A glutamate on one helix of the target, a late competence development ComFB family protein from Savagea, offers hydrogen bonds to the CDR3 loop of a nanobody binder. Nearby lie a tyrosine, a second glutamate and a patch of nonpolar side chains.

Target sequence: MIVNVMEEVVEEVLKRYRTELKLCCDCQHCTTDVKALALNDLTPKYVTNPNHSVYVRAVLEGDPQEVTKLLSVVTRAASKVSANPRCSANSTRE

Starting nanobody: QVQLVESGGGLVQAGGSLRLSCAASRSTFILGRMGWYRQAPGKQRELVADISVLGGTNYADSVKGRFTIARDNAKNTAYLQMNSLKPEDTAVYYCNAEAGILTPRDLWGQGTQVTVSS

The two are predicted to dock like this:
Amino acid sequence: MIVNVMEEVVEEVLKRYRTELKLCCDCQHCTTDVKALALNDLTPKYVTNPNHSVYVRAVLEGDPQEVTKLLSVVTRAASKVSANPRCSANSTRE
Amino acid sequence: QVQLVESGGGLVQAGGSLRLSCAASRSTFILGRMGWYRQAPGKQRELVADISVLGGTNYADSVKGRFTIARDNAKNTAYLQMNSLKPEDTAVYYCNAEAGILTPRDLWGQGTQVTVSS
């Protein structure tokens, strides 16, 4: 079994920076859409042992170019989702 | 070892301006939240302003409209523009930052004195 560590990294960025990313809401639909868009624009980091995620995160944080890319990609994804949300957060329909 | 180096403090007349800078000593990581705290003699240290890696800002009520915080992530540097300074702004200003965007461990500078004469 393999795991892409970037899934948990993107989720943590979304949790920590949700307000500043200006997500229309924190519902599951918007969060999942942002995560999917961001992951498609990031280089995956596969491991076969989930306990190794700590090392992958440490390597990421120690590489300014990778951190800058991560933040840019997640910000762009959040903007795209908030412009056309699937949820009814900005809807006046009742 | 990453150290925060403050600059830009000094003596200024009331109504004047100063610009503080805070930079990481070596650009090995992009820091998380960066900001300033200040401590006047006999008082507790208080938050002045901070800025997230994404640019979100927070200001103490006593400085809103007079101070502006900004950052340059590529240089791991934050700037505090202090306008319309008052004698009550006199304090030691300490730079503070999180060690990484996902690492909440705090780093502190040595402090820089700001003195506002009447």

Numbering runs sequentially along each chain, without an antibody scheme. Initially, binder residues 101 to 103 meet that first glutamate, Glu61, while CDR2 rests against target Tyr17, Glu20, Leu21 and Leu71. All structures and outcomes here are computed, not measured. Each design is built on and compared with the baseline, the best design so far.

Should the T28K/L102I design bind worse than the starting nanobody?

Prediction: No, it should bind better, and it becomes the baseline. Binder Leu102 lies against target Glu12 and Glu61, whereas Ile102 reaches Val9, Arg57, Leu60, Glu61 and Leu70 and adds a backbone hydrogen bond to Arg57. The backbone of binder Ile101 switches from target Tyr17 to Arg16. Position 28 only grazes the target either way, so better nonpolar burial at 102 is the likelier cause.

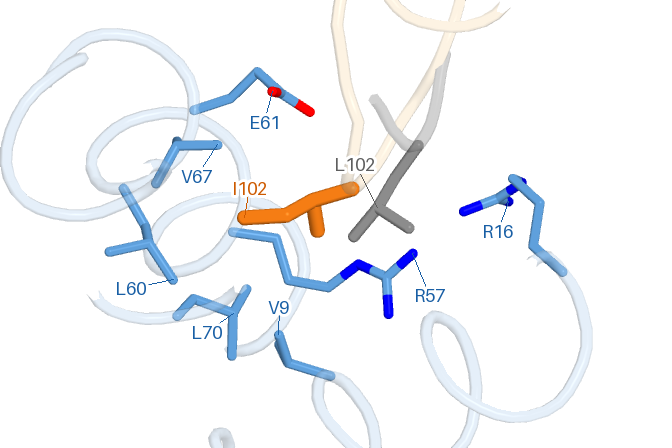
L102I near target Val9, Leu60 and Leu70, with the old side chain gray, the new one orange and target residues blue. In every panel, a dashed line is a polar contact in that particular model; the text counts only contacts that most of the models share.

With S52T/G100A, would the complex be more or less stable?

Prediction: Much less stable. In the baseline, binder Ser52 hydrogen-bonds to target Glu20, and binder Gly100 skims Glu61. The variant has no reliable placement, so its contacts are unknown. Each replacement adds just a methyl group, but losing glycine may restrict the shape of CDR3.

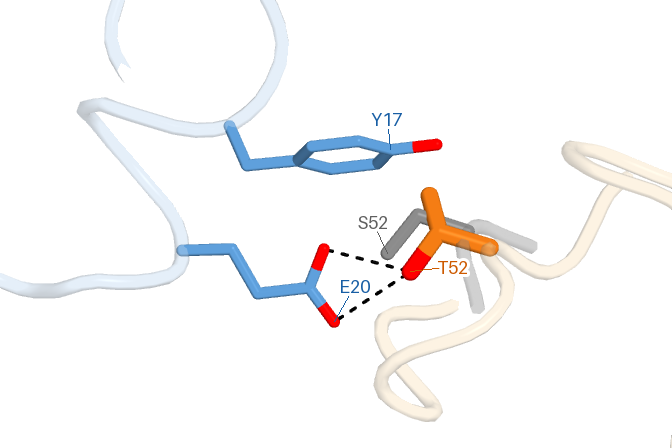
S52T beside target Tyr17 and Glu20.

If we make K28P/G56I, do we lose affinity?

Prediction: Yes, affinity falls. Binder Pro28 remains peripheral, while Ile56 presses against target Glu20, which glycine hardly reaches. These contacts do not explain the loss, though either replacement could strain its loop.

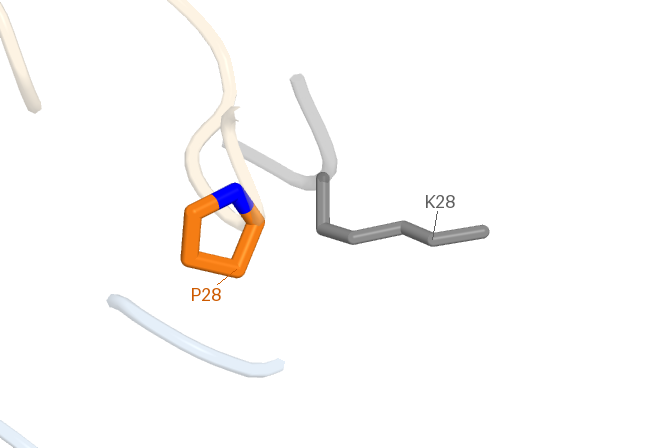
K28P, with no target residue close enough to draw.

Should L54M/I101L bind worse than the baseline?

Prediction: Yes, far worse. Binder Leu54 normally contacts target Tyr17, Glu20 and Leu21, and binder Ile101 covers Val67 and Leu71. Both replacements stay nonpolar, yet no convincing complex emerges, suggesting that shape matters at one or both positions.

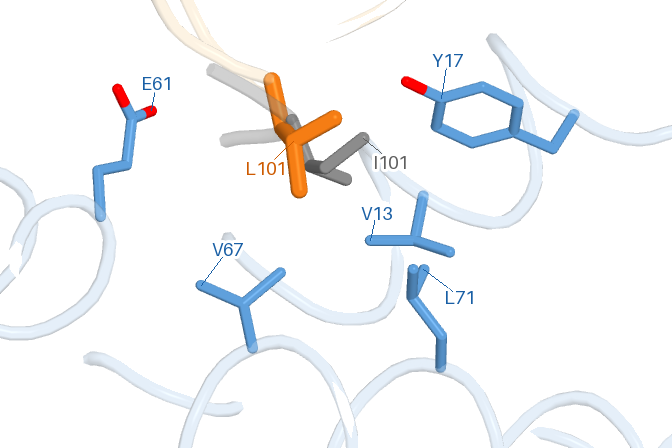
I101L among target Tyr17, Val67 and Leu71.

Would G56N/T103H make the complex more or less stable?

Prediction: Less stable. Binder Asn56 gains a hydrogen bond to target Glu20, but binder Leu54 loses contact with that residue. His103 also lacks the backbone hydrogen bond that Thr103 makes to target Glu61. The losses apparently outweigh the gain.

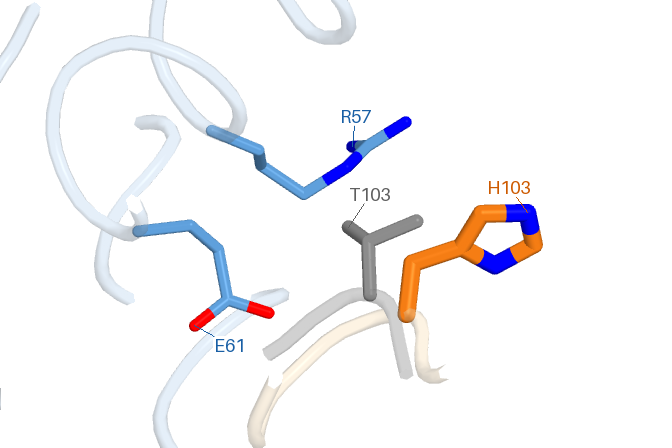
T103H beside target Arg57 and Glu61.

Does K28D/G32M cost us affinity?

Prediction: Yes, affinity falls sharply, and the binder's position becomes uncertain. Binder Lys28 and Gly32 only brush target Pro64 and Tyr17, respectively, so lost contacts explain little. Methionine may not fit the space glycine occupies.

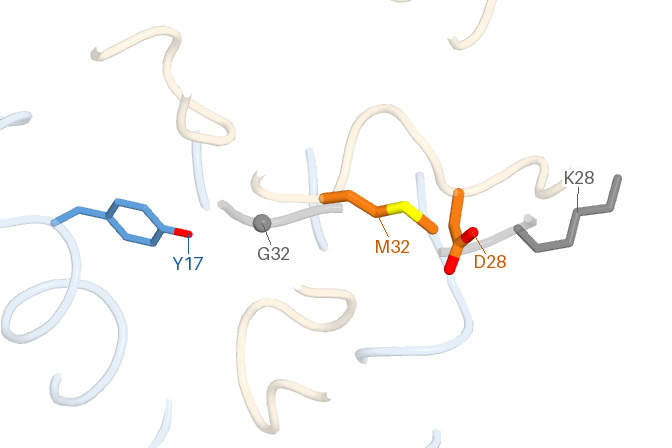
K28D/G32M with target Tyr17.

Should we expect weaker binding from F29M/I30V/L54E?

Prediction: Yes, much weaker, with no dependable binding geometry. In the baseline, binder Phe29 lies over target Glu61 and Gly62, and binder Ile30 over Pro64 and Val67. Both side chains shrink, while L54E puts a negative charge where leucine meets target Glu20, possibly causing repulsion.

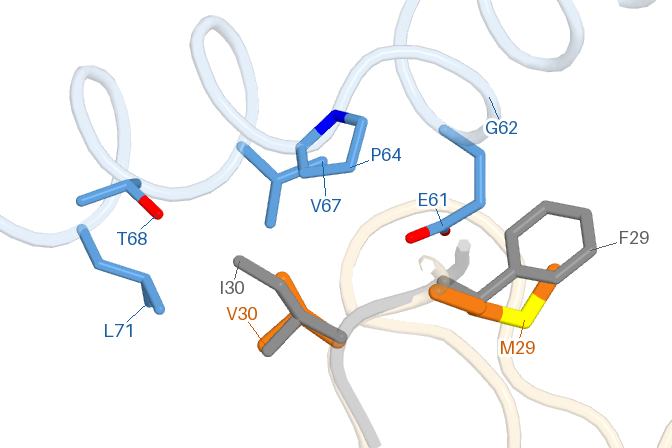
F29M/I30V near target Glu61, Gly62, Pro64 and Val67.

If I30F/I101S/I102E goes in, is the complex more or less stable?

Prediction: Far less stable, and no clear arrangement is found. The three binder isoleucines cover a largely nonpolar surface that includes target Val9, Val67, Leu70 and Leu71. Serine and glutamate probably suit it poorly, and phenylalanine may crowd its edge.

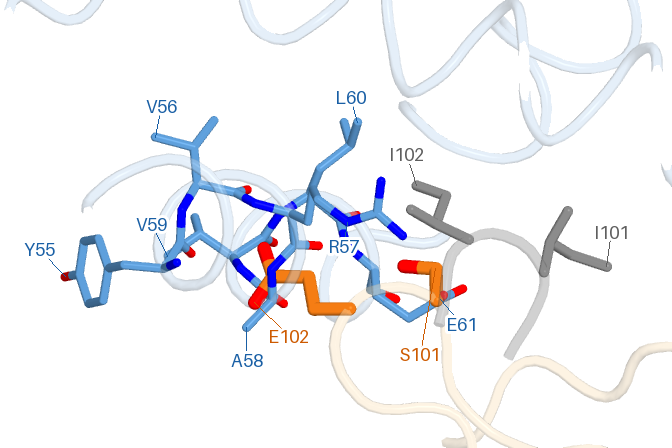
I101S/I102E laid onto the baseline pose, near target Arg57, Leu60 and Glu61.

If we make G100D/I102T, does affinity drop?

Prediction: Yes, steeply, leaving the interface unresolved. Threonine offers less nonpolar surface than binder Ile102 to target Val9, Leu60 and Leu70. Aspartate at binder position 100 may also repel nearby target Glu61.

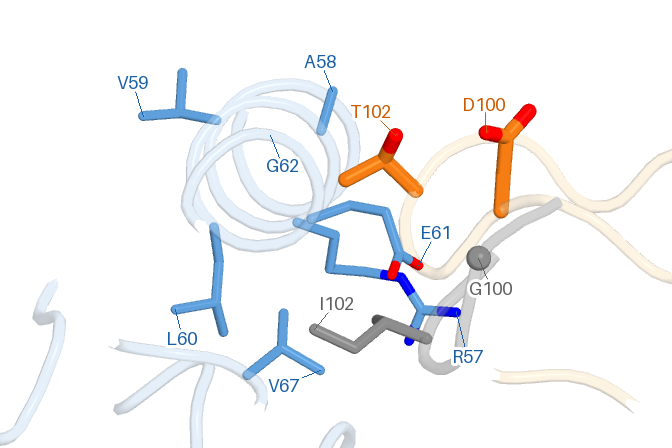
G100D/I102T laid onto the baseline pose, near target Leu60, Glu61 and Val67.

Should K28A/F29Y/S52V bind worse than the baseline?

Prediction: No, it should bind better, and all three replacements carry forward. Binder Val52 trades serine's hydrogen bond to target Glu20 for packing against Tyr17 and Glu20, and binder Leu54 regains contact with Leu71. Binder Ala28 and Tyr29 keep their predecessors' contacts. Snugger CDR2 packing is a plausible cause, although S52V is not tested alone.

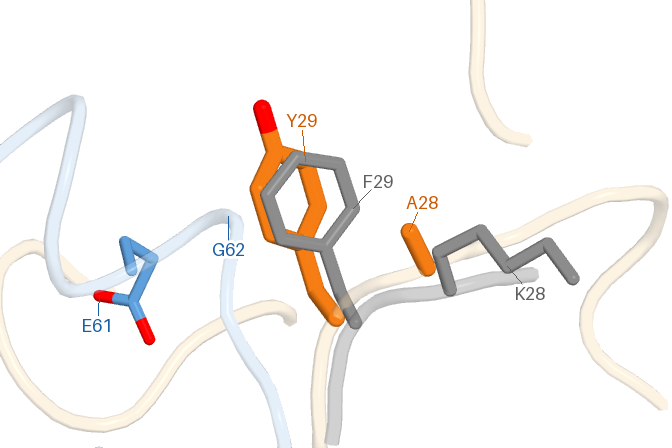
K28A/F29Y with target Glu61 and Gly62.

Would I102L/T103G leave the complex more or less stable?

Prediction: Much less stable, with no trustworthy fit. Binder Ile102 and Thr103 both hold target Glu61 through backbone hydrogen bonds. The starting nanobody accommodates Leu102, so glycine's flexibility, or the combination, may be what unsettles the loop.

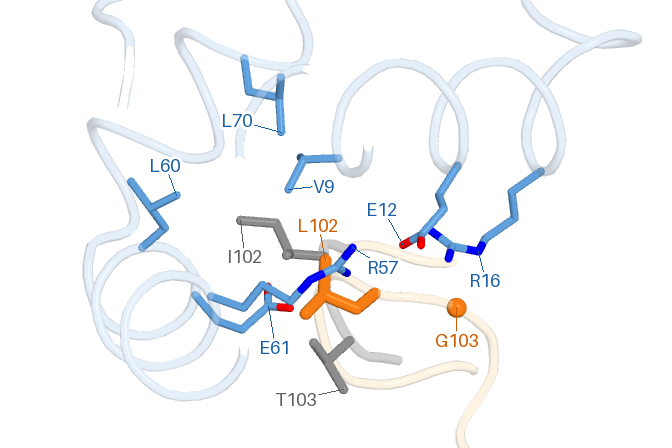
I102L/T103G laid onto the baseline pose, near target Val9, Arg57 and Glu61.

Do we lose affinity with R33S/L54K/I101L?

Prediction: Yes, a great deal, and the new contacts cannot be assigned. Serine cannot keep the salt bridge from binder Arg33 to target Glu20. Lysine brings charge toward target Leu21 and Leu71, and I101L reshapes a packing side chain. Any of these could contribute.

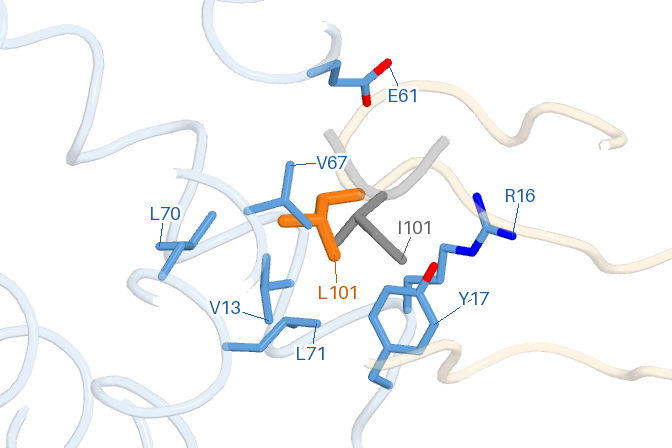
I101L among target Val13, Tyr17, Val67 and Leu71.

Should Y29D/I30P weaken binding?

Prediction: Yes, severely, with no settled placement. Aspartate replaces the binder ring lying on target Glu61 and may repel that residue. Proline could bend CDR1 and undo the packing of binder Ile30 against target Pro64 and Val67.

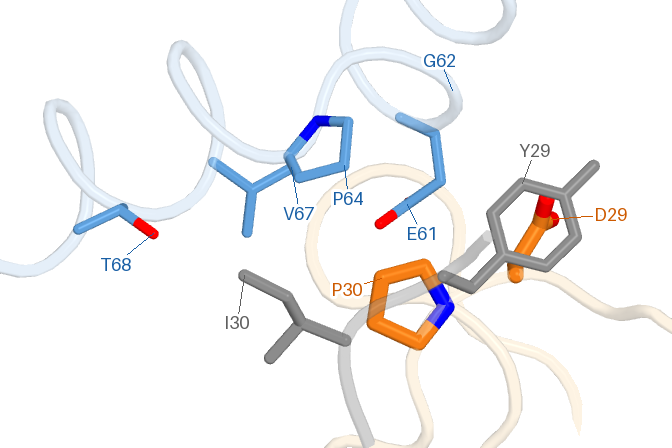
Y29D/I30P near target Glu61, Pro64 and Val67.

With V52N/E98S/I102H, is the complex more or less stable?

Prediction: Far less stable, and its geometry is uncertain. Binder Val52 and Ile102 give way to more polar residues, which probably pack less well. Serine is also likely too short to keep the hydrogen bond from binder Glu98 to target Tyr17.

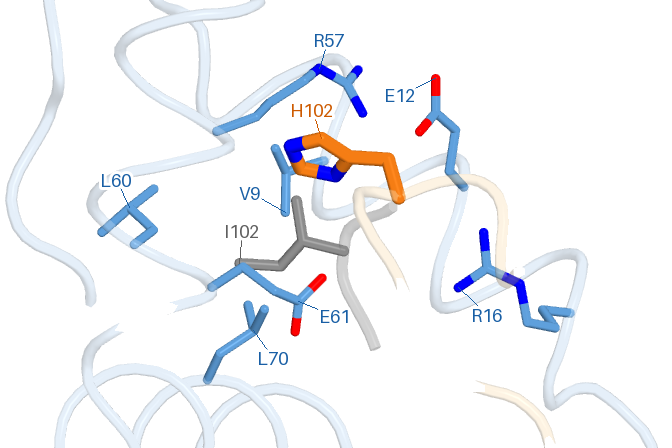
I102H laid onto the baseline pose, near target Val9, Leu60 and Leu70.

If we make I30D/L54W/I102Y, do we lose affinity?

Prediction: Yes, heavily, and no credible interface forms. Aspartate puts charge where binder Ile30 meets target Val67. The two aromatic replacements may be too bulky for the spaces that binder Leu54 and Ile102 fill.

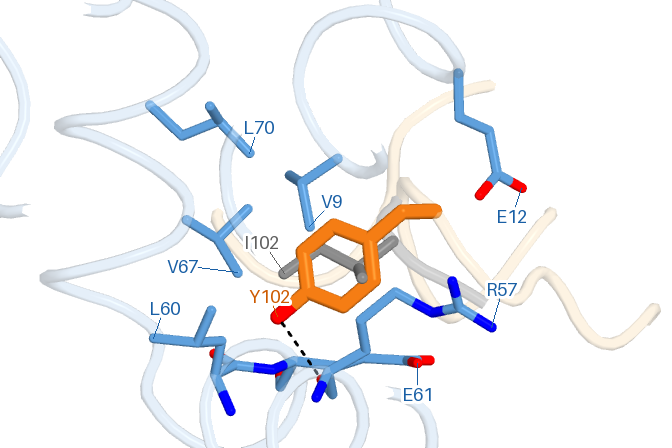
I102Y among target Val9, Leu60, Val67 and Leu70.

Should R33K/V52I/I101L bind worse than the baseline?

Prediction: Yes, far worse. The replacements are conservative, yet the binder cannot be placed reliably. Lysine may not reproduce arginine's salt bridge to target Glu20, and binder Ile52 may crowd target Tyr17. All three designs containing I101L fare badly, which casts suspicion on it without isolating it.

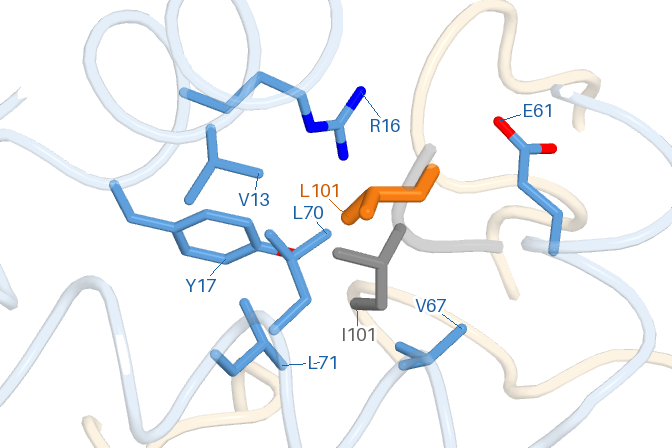
I101L near target Arg16, Tyr17, Val67 and Leu71.

Would Y29S/I102L give a more or less stable complex?

Prediction: Less stable. Binder Ser29 swaps ring packing for a hydrogen bond to the backbone of target Glu61. Binder Leu102 shifts to target Glu12 and Val13, leaving Val9, Arg57, Leu60 and Leu70, and binder Arg33 loses its salt bridge. Contacts gained elsewhere seem not to compensate. As in the first design, isoleucine's branching appears to suit this pocket better.

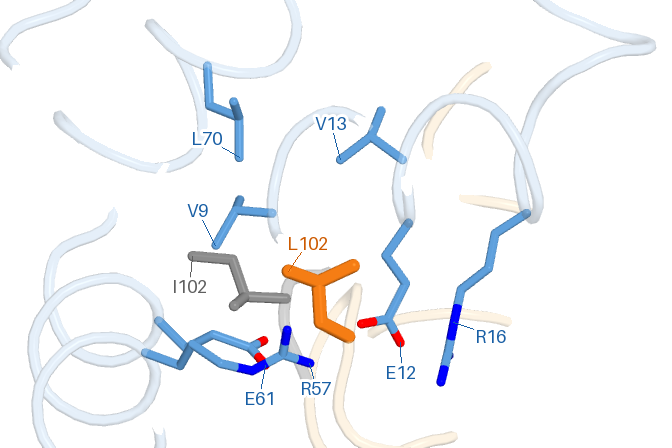
I102L among target Val9, Glu12, Val13 and Leu70.

Does Y29I/L54I/T103N cost us affinity?

Prediction: No, we gain it, and this design becomes the baseline. Binder Asn103 keeps the backbone hydrogen bond to target Glu61 and now rests on Arg57, hydrogen-bonding to both its side chain and backbone. Binder Ile54 retains leucine's partners, while Ile29 holds target Glu61 but not Gly62. The new bonds are the likeliest benefit, though the three replacements are not separated.

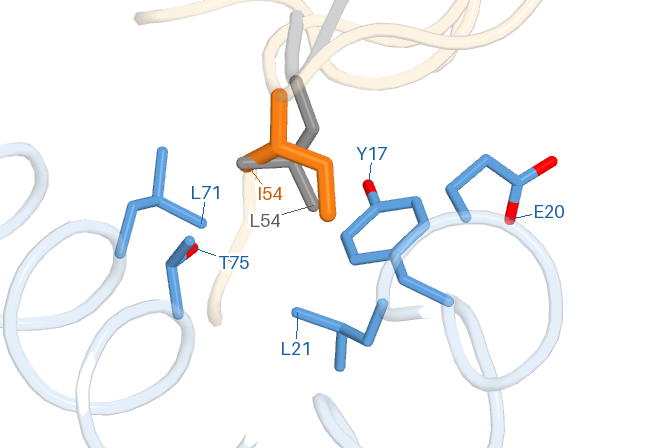
L54I among target Tyr17, Glu20, Leu21 and Leu71.

Should R33T/I102F bind worse than this baseline?

Prediction: Yes, far worse, with no well-defined complex. Threonine removes the binder charge that pairs with target Glu20, and phenylalanine may overfill the pocket formed by target Val9, Leu60 and Leu70.

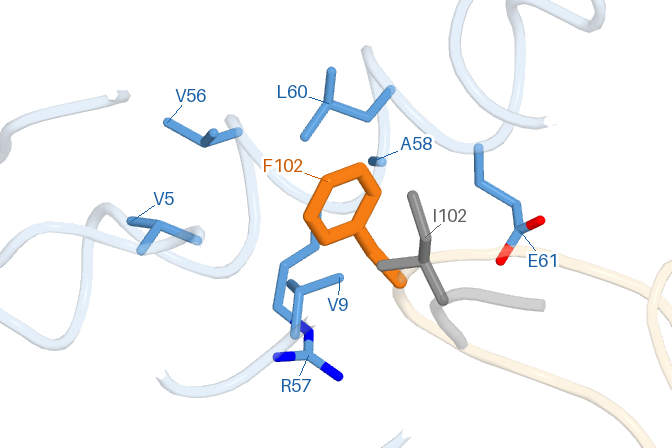
I102F laid onto the baseline pose, near target Val9, Arg57 and Leu60.

The best design overall carries T28A/F29I/S52V/L54I/L102I/T103N relative to the start. It is predicted to bind far better than the starting nanobody, with a confidently modelled interface.

Final nanobody: QVQLVESGGGLVQAGGSLRLSCAASRSAIILGRMGWYRQAPGKQRELVADIVVIGGTNYADSVKGRFTIARDNAKNTAYLQMNSLKPEDTAVYYCNAEAGIINPRDLWGQGTQVTVSS

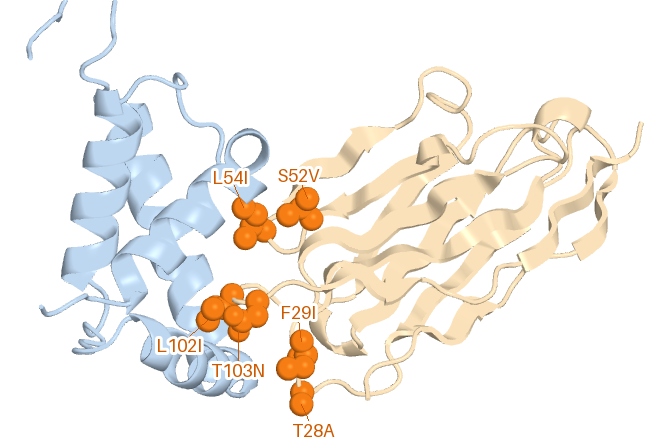
The final complex, with the target pale blue, the binder pale orange and side chains that differ from the start as orange spheres.

The predictions favor branched nonpolar side chains framed by a few polar links. In CDR3, they favor Ile101 on target Val67 and Leu71, Ile102 against target Val9, Leu60 and Leu70, and Asn103 at target Arg57, with all three backbones bonded to target Glu61. In CDR2, Val52, Val53 and isoleucine or leucine at 54 cover the surface around target Tyr17 and Leu71. In CDR1, Ile30 and a sizeable aromatic or nonpolar residue at 29 supply further packing, while position 28 is peripheral. Binder Arg33 and Glu98 provide the links to target Glu20 and Tyr17, respectively.

The predictions disfavor charge at the packing positions, polar or aromatic residues at 102, leucine at 101 or 102, and replacing binder Arg33 or the glycines at 32, 56 and 100. Because every design combines replacements, each preference remains an inference.